The target was the biotin attachment protein from Actinomycetes, or possibly one domain of it, with the sequence: MTDVLFPQMSDRPDATGVIVTWFVQSGETVAEDALIAEVALDKVDAEVLAPASGVITLVAAEDQEVPLGSVIATIA

The starting binder was a nanobody, numbered sequentially along its chain: QVQLQESGGGLVQPGGSLRLSCAASGSISDLDQMGWYRQPPGKQREWVATIYRSLPTFYADSVKGRFAISRDNAKNTVYLQMNDLKPEDTAVYYCNAIEDDVVSWGQGTQVTVSS

Predicted structure:
Amino acid sequence: MTDVLFPQMSDRPDATGVIVTWFVQSGETVAEDALIAEVALDKVDAEVLAPASGVITLVAAEDQEVPLGSVIATIA
Amino acid sequence: QVQLQESGGGLVQPGGSLRLSCAASGSISDLDQMGWYRQPPGKQREWVATIYRSLPTFYADSVKGRFAISRDNAKNTVYLQMNDLKPEDTAVYYCNAIEDDVVSWGQGTQVTVSS
Repeated sequence: MTDVLFPQMSDRPDATGVIVTWFVQSGETVAEDALIAEVALDKVDAEVLAPASGVITLVAAEDQEVPLGSVIATIA
Repeated sequence: QVQLQESGGGLVQPGGSLRLSCAASGSISDLDQMGWYRQPPGKQREWVATIYRSLPTFYADSVKGRFAISRDNAKNTVYLQMNDLKPEDTAVYYCNAIEDDVVSWGQGTQVTVSS
């Protein structure tokens, strides 16, 4: 099992960001490096790529504010 | 990787309280963050609360004002105080720890809220 983390987009230790868009759904098979989400913090957007191949299960929801570095999905 | 063991789950009536504990196999003072997630029956795992090394705490909207995360570095333990429990809080609760993007998970503890 590989965990997908909210990317480090800020040096602030107390920063939170949001999932803007999930491009995949729980139960979908993803390939390593596939684009799986767009996330945002303040005025900065970033793309999240799958760190491994497998079946993805989402943990964080779109528009949910979550801490940087937290688990947002898992791939098995 | 640190090993984590949750405890303190159980059966409780609506409006009741429980305190979950997550004991770590080593020092937690240097971990980047620790947190609680939960998996309700038939649903995917969802984030509940996080505590950073530097002390900021964060909560999912559904638990704000009812749950409080804290830690005791001397005991290498993180707690989740759950108050005003509701049937929708029924889930297996997992703690995790993150250091340098390495995630460790506990095995989970069952919390059941029913009348």

All structures and effects on binding were computed predictions, and none was measured by experiment.

## Candidate 1: positions 98 and 103

In terms of predicted binding, I to E at position 98 with V to K at position 103 was a large step backward from the starting design. In the binder's CDR3, I98 had rested against target L5, and V103 against target D3, L5 and V71. The mutant could not be placed reliably on the target. Two charged side chains probably suited this largely hydrophobic patch poorly, although their effects could not be separated.

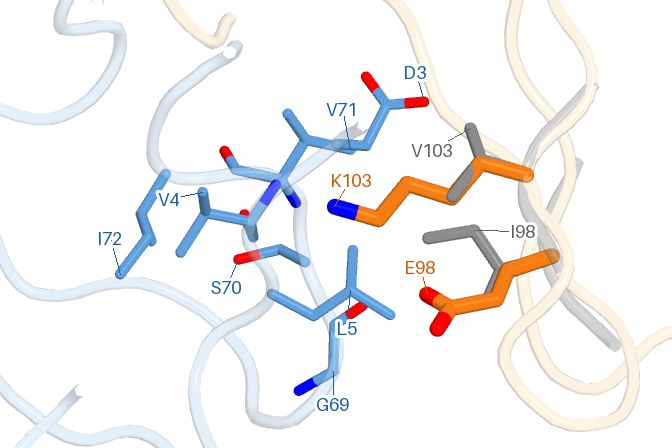
I to E at position 98 and V to K at position 103, overlaid on the earlier pose near target D3, L5 and V71, with old side chains gray, new ones orange and target residues blue. Throughout, dashed lines are the polar contacts of just the one model drawn; a bond that most other predictions lack is treated as absent in the text.

## Candidate 2: position 58

Engineered into the running best, the F to W mutation at position 58 loosened predicted binding. Binder F58, in CDR2, had lain against target D14, T16 and P67. No dependable arrangement emerged with tryptophan, whose larger ring may not have fitted the same space.

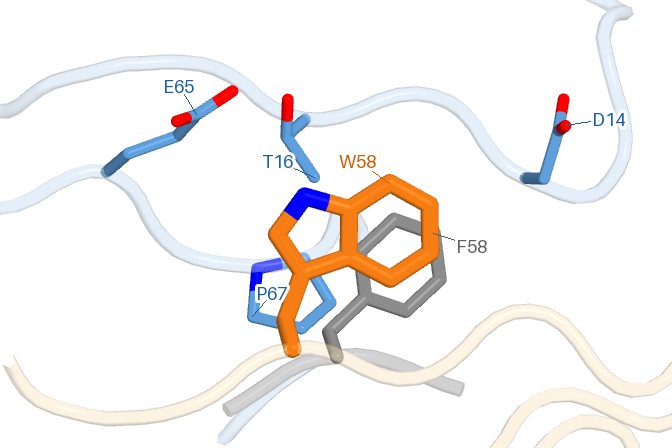
F to W at position 58, beside target D14, T16, E65 and P67.

## Candidate 3: positions 50, 54 and 101

This candidate combined T to R at position 50, S to K at position 54 and D to T at position 101. Its predicted affinity fell far below that of the running best. Binder T50 had contacted target P67, binder S54 had grazed target P13, and binder D101 had met target L5. The new contacts were uncertain. A long, charged arginine beside the proline ring was one plausible cause.

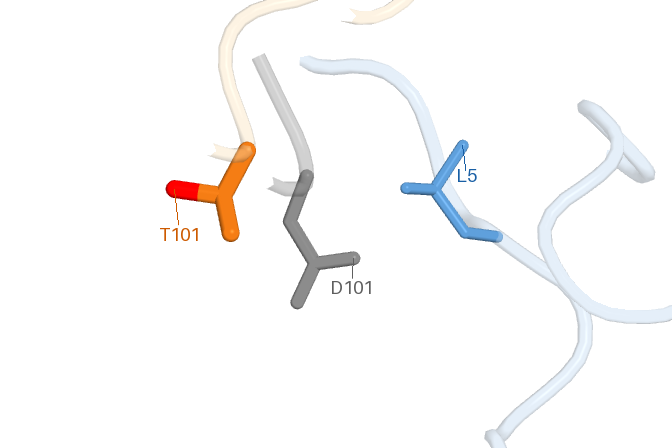
D to T at position 101, overlaid on the earlier pose near target L5.

## Candidate 4: positions 50, 52 and 58

For modelled binding, T to L at position 50, Y to W at position 52 and F to K at position 58 together marked a major setback. All three original CDR2 residues had touched target P67, and binder Y52 had also hydrogen-bonded to the backbone of target L68. No clear binding mode remained, perhaps because the whole cluster around the proline had been reshaped at once.

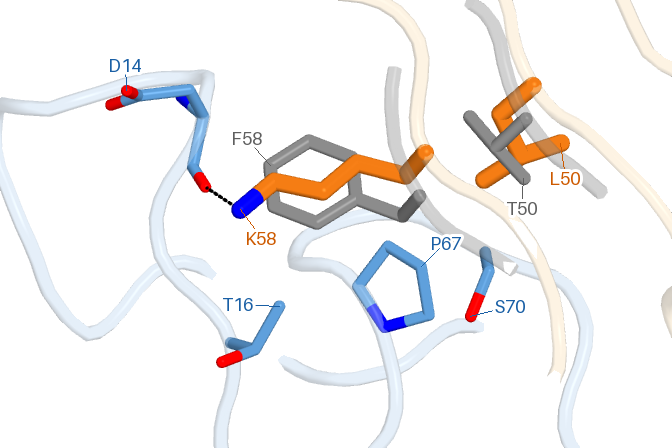
T to L at position 50 and F to K at position 58, with target D14, T16, P67 and S70.

## Candidate 5: positions 58, 98 and 101

Introducing F to I at position 58, I to R at position 98 and D to G at position 101 greatly weakened predicted binding. The mutations removed the aromatic ring beside target P67 and replaced two CDR3 side chains that had covered target L5. The complex was too uncertain to interpret, but packing may have suffered in both regions.

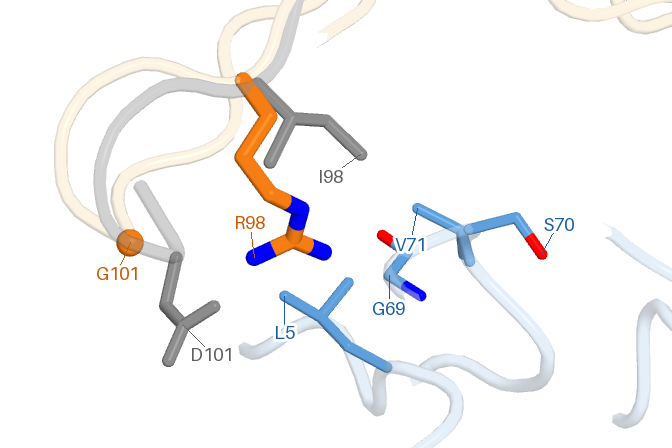
I to R at position 98 and D to G at position 101, overlaid on the earlier pose near target L5, G69, S70 and V71.

## Candidate 6: positions 54 and 56

Here S to R at position 54 accompanied P to F at position 56. Computed affinity dropped sharply relative to the running best. Binder S54 had only brushed target P13, while binder P56 had sat against target D14. The mutant had no well-defined placement, and two bulky residues may have crowded this target loop.

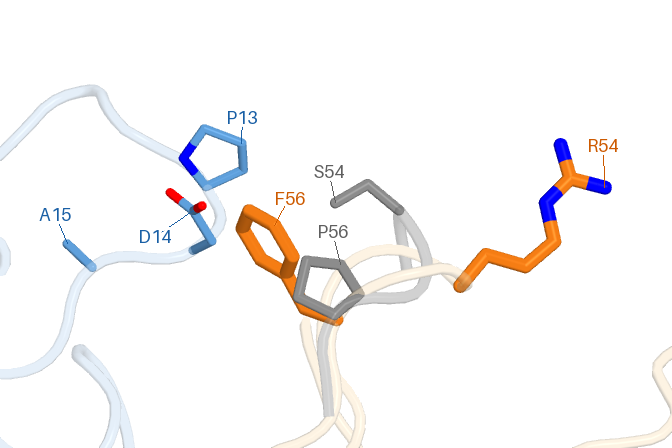
S to R at position 54 and P to F at position 56, overlaid on the earlier pose near target P13, D14 and A15.

## Candidate 7: positions 50 and 103

In predicted binding, T to W at position 50 with V to L at position 103 fell well behind the running best. Both mutations enlarged side chains that already reached the target, the first at P67 and the second at D3, L5 and V71. Crowding was therefore a reasonable inference, though no trustworthy structure was available to confirm it.

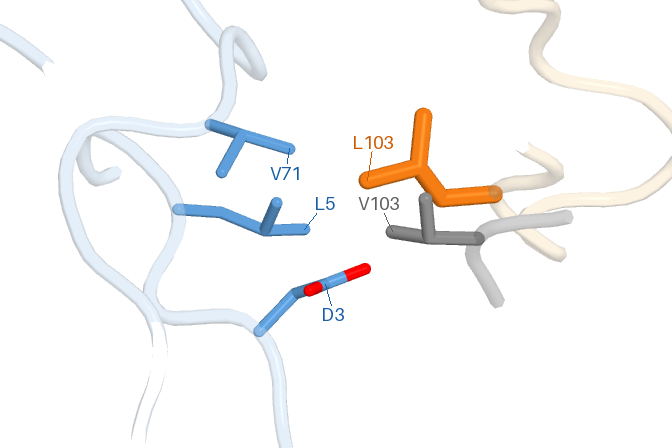
V to L at position 103, beside target D3, L5 and V71.

## Candidate 8: positions 98 and 103

Built into the running best, I to V at position 98 and V to A at position 103 tightened predicted binding. Where isoleucine had packed against target L5, binder V98 only skimmed target L5 and G69. Binder A103 kept the contact with target D3 but gave up L5 and V71. Elsewhere, binder D101 left target L5, and binder Q33 gained packing against target G69.

The smaller, still nonpolar side chains may have let the binder settle differently, but neither mutation could be credited alone. Both were carried forward.

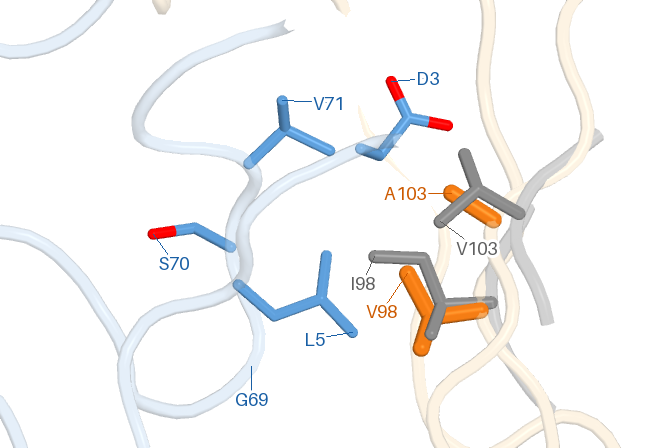
I to V at position 98 and V to A at position 103, with target D3, L5, G69 and V71.

## Candidate 9: position 103

The next mutation was A to S at position 103, and it raised predicted affinity above that of the running best. Serine retained alanine's packing against target D3 and added a hydrogen bond to it. A small hydroxyl donor suits an aspartate, which probably explained the gain. This candidate became the running best.

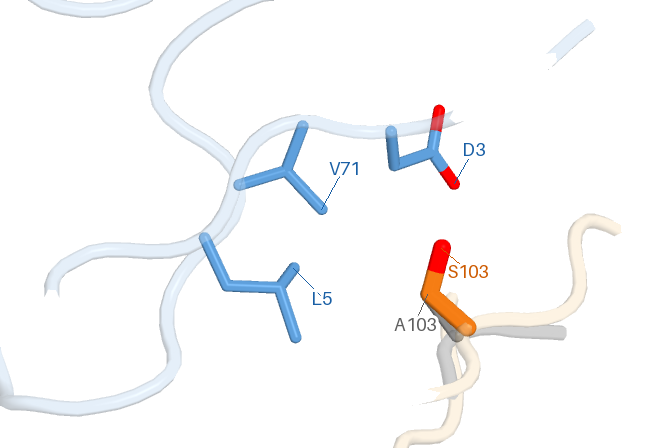
A to S at position 103, beside target D3, L5 and V71.

## Candidate 10: position 58

In terms of computed binding, F to Y at position 58 was a large step backward. Tyrosine kept the contacts with target D14, T16 and P67 and added a hydrogen bond to the D14 backbone, while binder P56 gained packing on that same residue. These contacts did not explain the loss, although stripping water from a hydroxyl can cost more than a new bond repays.

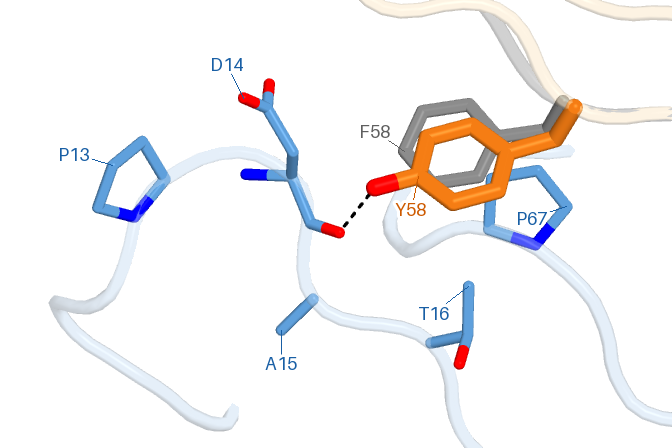
F to Y at position 58, with target D14, T16 and P67.

## Candidate 11: positions 33, 56 and 103

Engineered together, Q to L at position 33, P to S at position 56 and S to A at position 103 strengthened predicted binding. In CDR1, L33 still lay against target G69 but lacked glutamine's hydrogen bond to its backbone, and binder A103 likewise lost the bond to target D3. Binder S56, however, both packed against and hydrogen-bonded to target D14, whereas the proline had by then only grazed target P13.

Binder Y52 also gained packing on target D14 and bonds to the backbones of target P13 and A15, while binder F58 left target P67. A closer grip on this target loop plausibly outweighed the losses, though no single mutation was isolated. All three entered the running best.

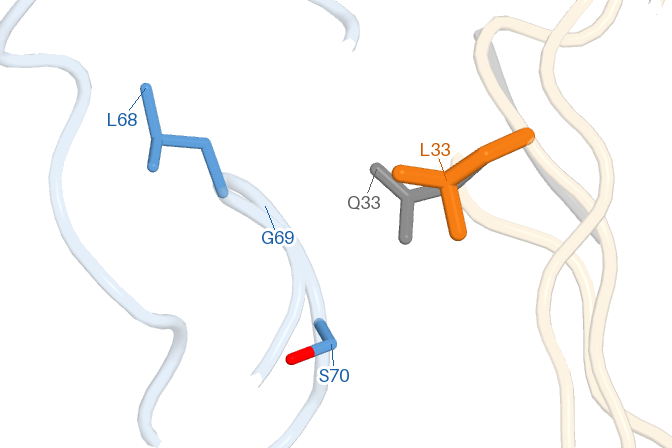
Q to L at position 33, beside target L68, G69 and S70.

## Candidate 12: positions 52, 56 and 103

This candidate carried Y to N at position 52, S to R at position 56 and A to L at position 103. Its expected affinity was much lower, and its position on the target was unresolved. Asparagine was probably too short to replace a tyrosine that had bridged target P13, A15 and L68. The other mutations put bulk where small residues had met target D14 and D3.

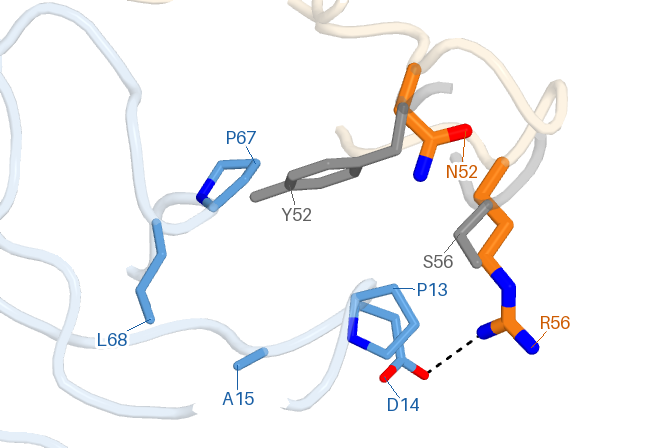
Y to N at position 52 and S to R at position 56, with target P13, D14, A15, P67 and L68.

## Candidate 13: positions 30, 57 and 58

For predicted binding, D to S at position 30, T to I at position 57 and F to Y at position 58 amounted to a severe loss. Binder positions 30 and 57 made no consistent target contact before or after. Binder Y58 again bonded to the target D14 backbone, and its packing shifted from target D14, A15 and T16 to T16 and P67. Binder Y52 lost its bond to target P13, suggesting that the hold on the loop had been disturbed.

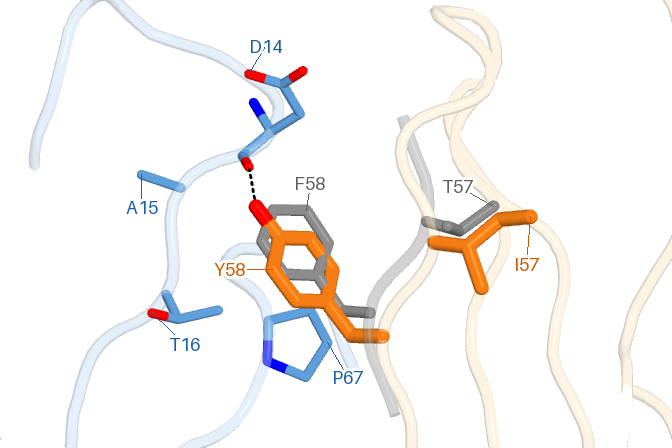
T to I at position 57 and F to Y at position 58, with target D14, A15, T16 and P67.

## Candidate 14: position 96

Placed in the running best, the N to M mutation at position 96 greatly loosened modelled binding. Binder N96, in CDR3, had lightly touched target V71, and methionine made no lasting contact. So small a contact change did not account for the size of the effect.

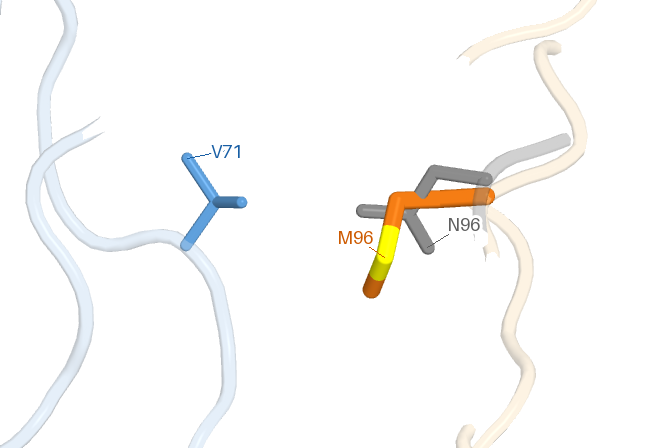
N to M at position 96, near target V71.

## Candidate 15: position 98

With V to T at position 98, predicted affinity was far below that of the running best. Both residues made only glancing contact with target L5 and G69, while binder F58 exchanged target A15 for P67. Because threonine resembles valine in shape, the likelier cause was a polar hydroxyl in nonpolar surroundings.

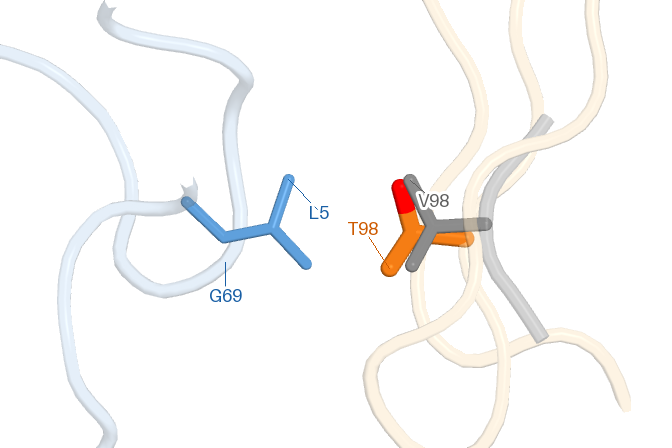
V to T at position 98, beside target L5 and G69.

## Candidate 16: positions 53 and 58

In computed binding, R to S at position 53 with F to Y at position 58 was a step backward. Neither residue at binder position 53 engaged the target steadily. Binder Y58 bonded to the target D14 backbone and stayed against D14 and T16, but lost A15. As before, that extra hydrogen bond came with a poorer prediction.

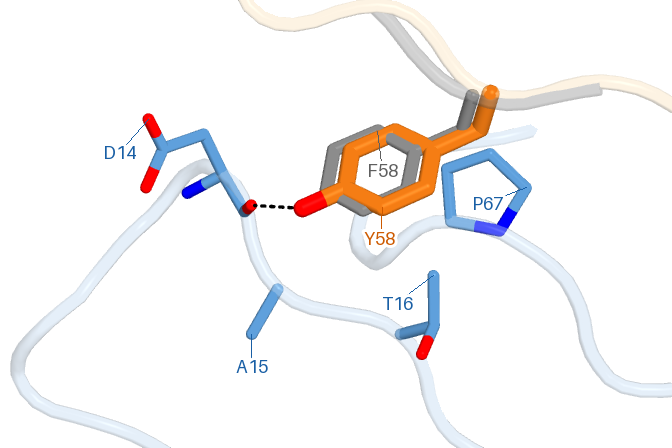
F to Y at position 58, with target D14, A15, T16 and P67.

## Candidate 17: position 34

The M to V mutation at position 34 roughly preserved predicted binding. This CDR1 position had no persistent target contact with either side chain, which probably explained its tolerance. The mutation was not carried forward.

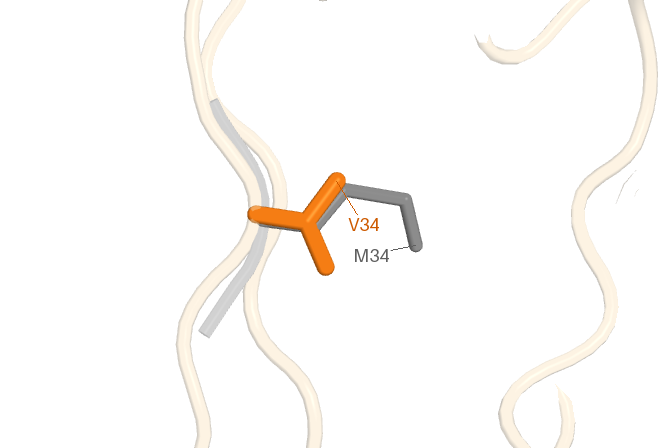
M to V at position 34, with no target residue close enough to be drawn.

## Candidate 18: position 99

With E to K at position 99, expected affinity was neither appreciably raised nor lowered. Neither side chain at this CDR3 position held a contact with the target, so even a charge reversal appeared to matter little. The running best kept E99.

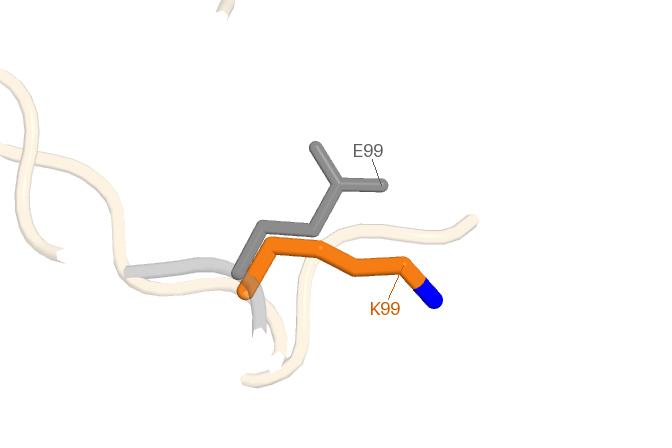
E to K at position 99, with no target residue near enough to be shown.

## Candidate 19: positions 54 and 98

In terms of predicted binding, S to H at position 54 with V to G at position 98 was a major setback. Binder S54 had brushed target D14, and binder V98 had brushed target L5 and G69. The mutant yielded no reliable complex. Glycine may have left a gap or loosened CDR3, and histidine may have crowded the target loop.

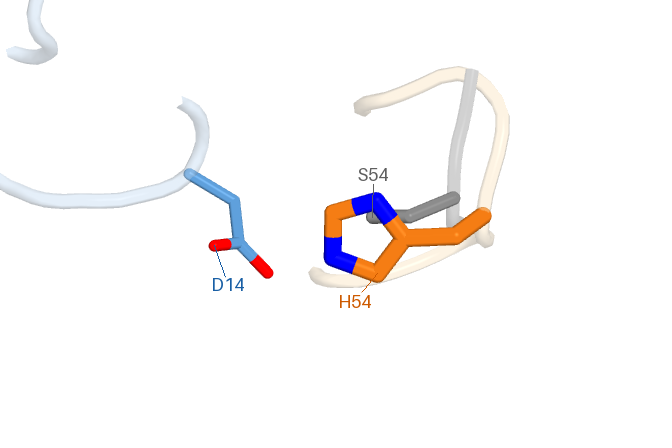
S to H at position 54, overlaid on the earlier pose near target D14.

## The resulting design and the target's preferences

Candidate 11 was the best overall, with far better predicted binding than the starting design. Its net mutations were Q to L at position 33, P to S at position 56, I to V at position 98 and V to A at position 103.

Its sequence was: QVQLQESGGGLVQPGGSLRLSCAASGSISDLDLMGWYRQPPGKQREWVATIYRSLSTFYADSVKGRFAISRDNAKNTVYLQMNDLKPEDTAVYYCNAVEDDVASWGQGTQVTVSS

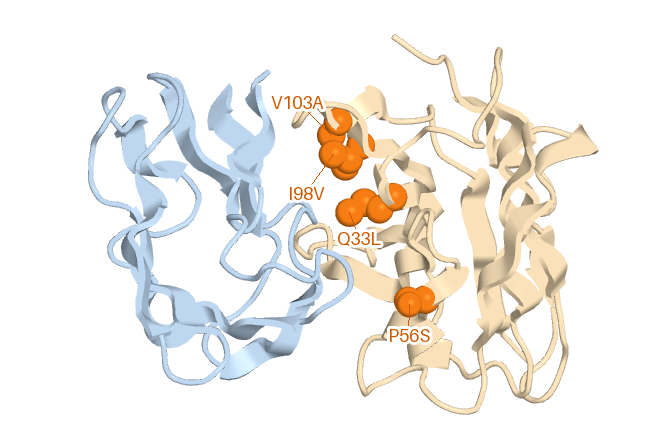
The whole final complex, with the target pale blue, the binder pale orange and the side chains that differ from the start as orange spheres.

The predictions favored a CDR2 fitted closely to target residues 13 to 16 and P67. Binder Y52 supplied ring packing and hydrogen bonds to the target backbone, a compact T50 met target P67, and a small polar S56 bonded to target D14. At binder position 58, phenylalanine was preferred to both tyrosine and tryptophan.

In CDR3, they favored a modest nonpolar side chain at position 98, asparagine over methionine at 96, and a small residue at 103 facing target D3. Serine outperformed alanine there in a direct comparison, although the best design carried alanine. Binder L33 covered target G69, and unmutated framework residues completed the interface: Y37 at target V59 and V71, Q44 at target S26 and L58, W47 at target V66 and P67, and W105 at target D3 and V71.

The predictions argued most directly against an added hydroxyl at binder position 58 or 98. They also disfavored charge or glycine at 98 and bulky residues at 50, 54, 56 and 103, though these were examined only in combination with other mutations.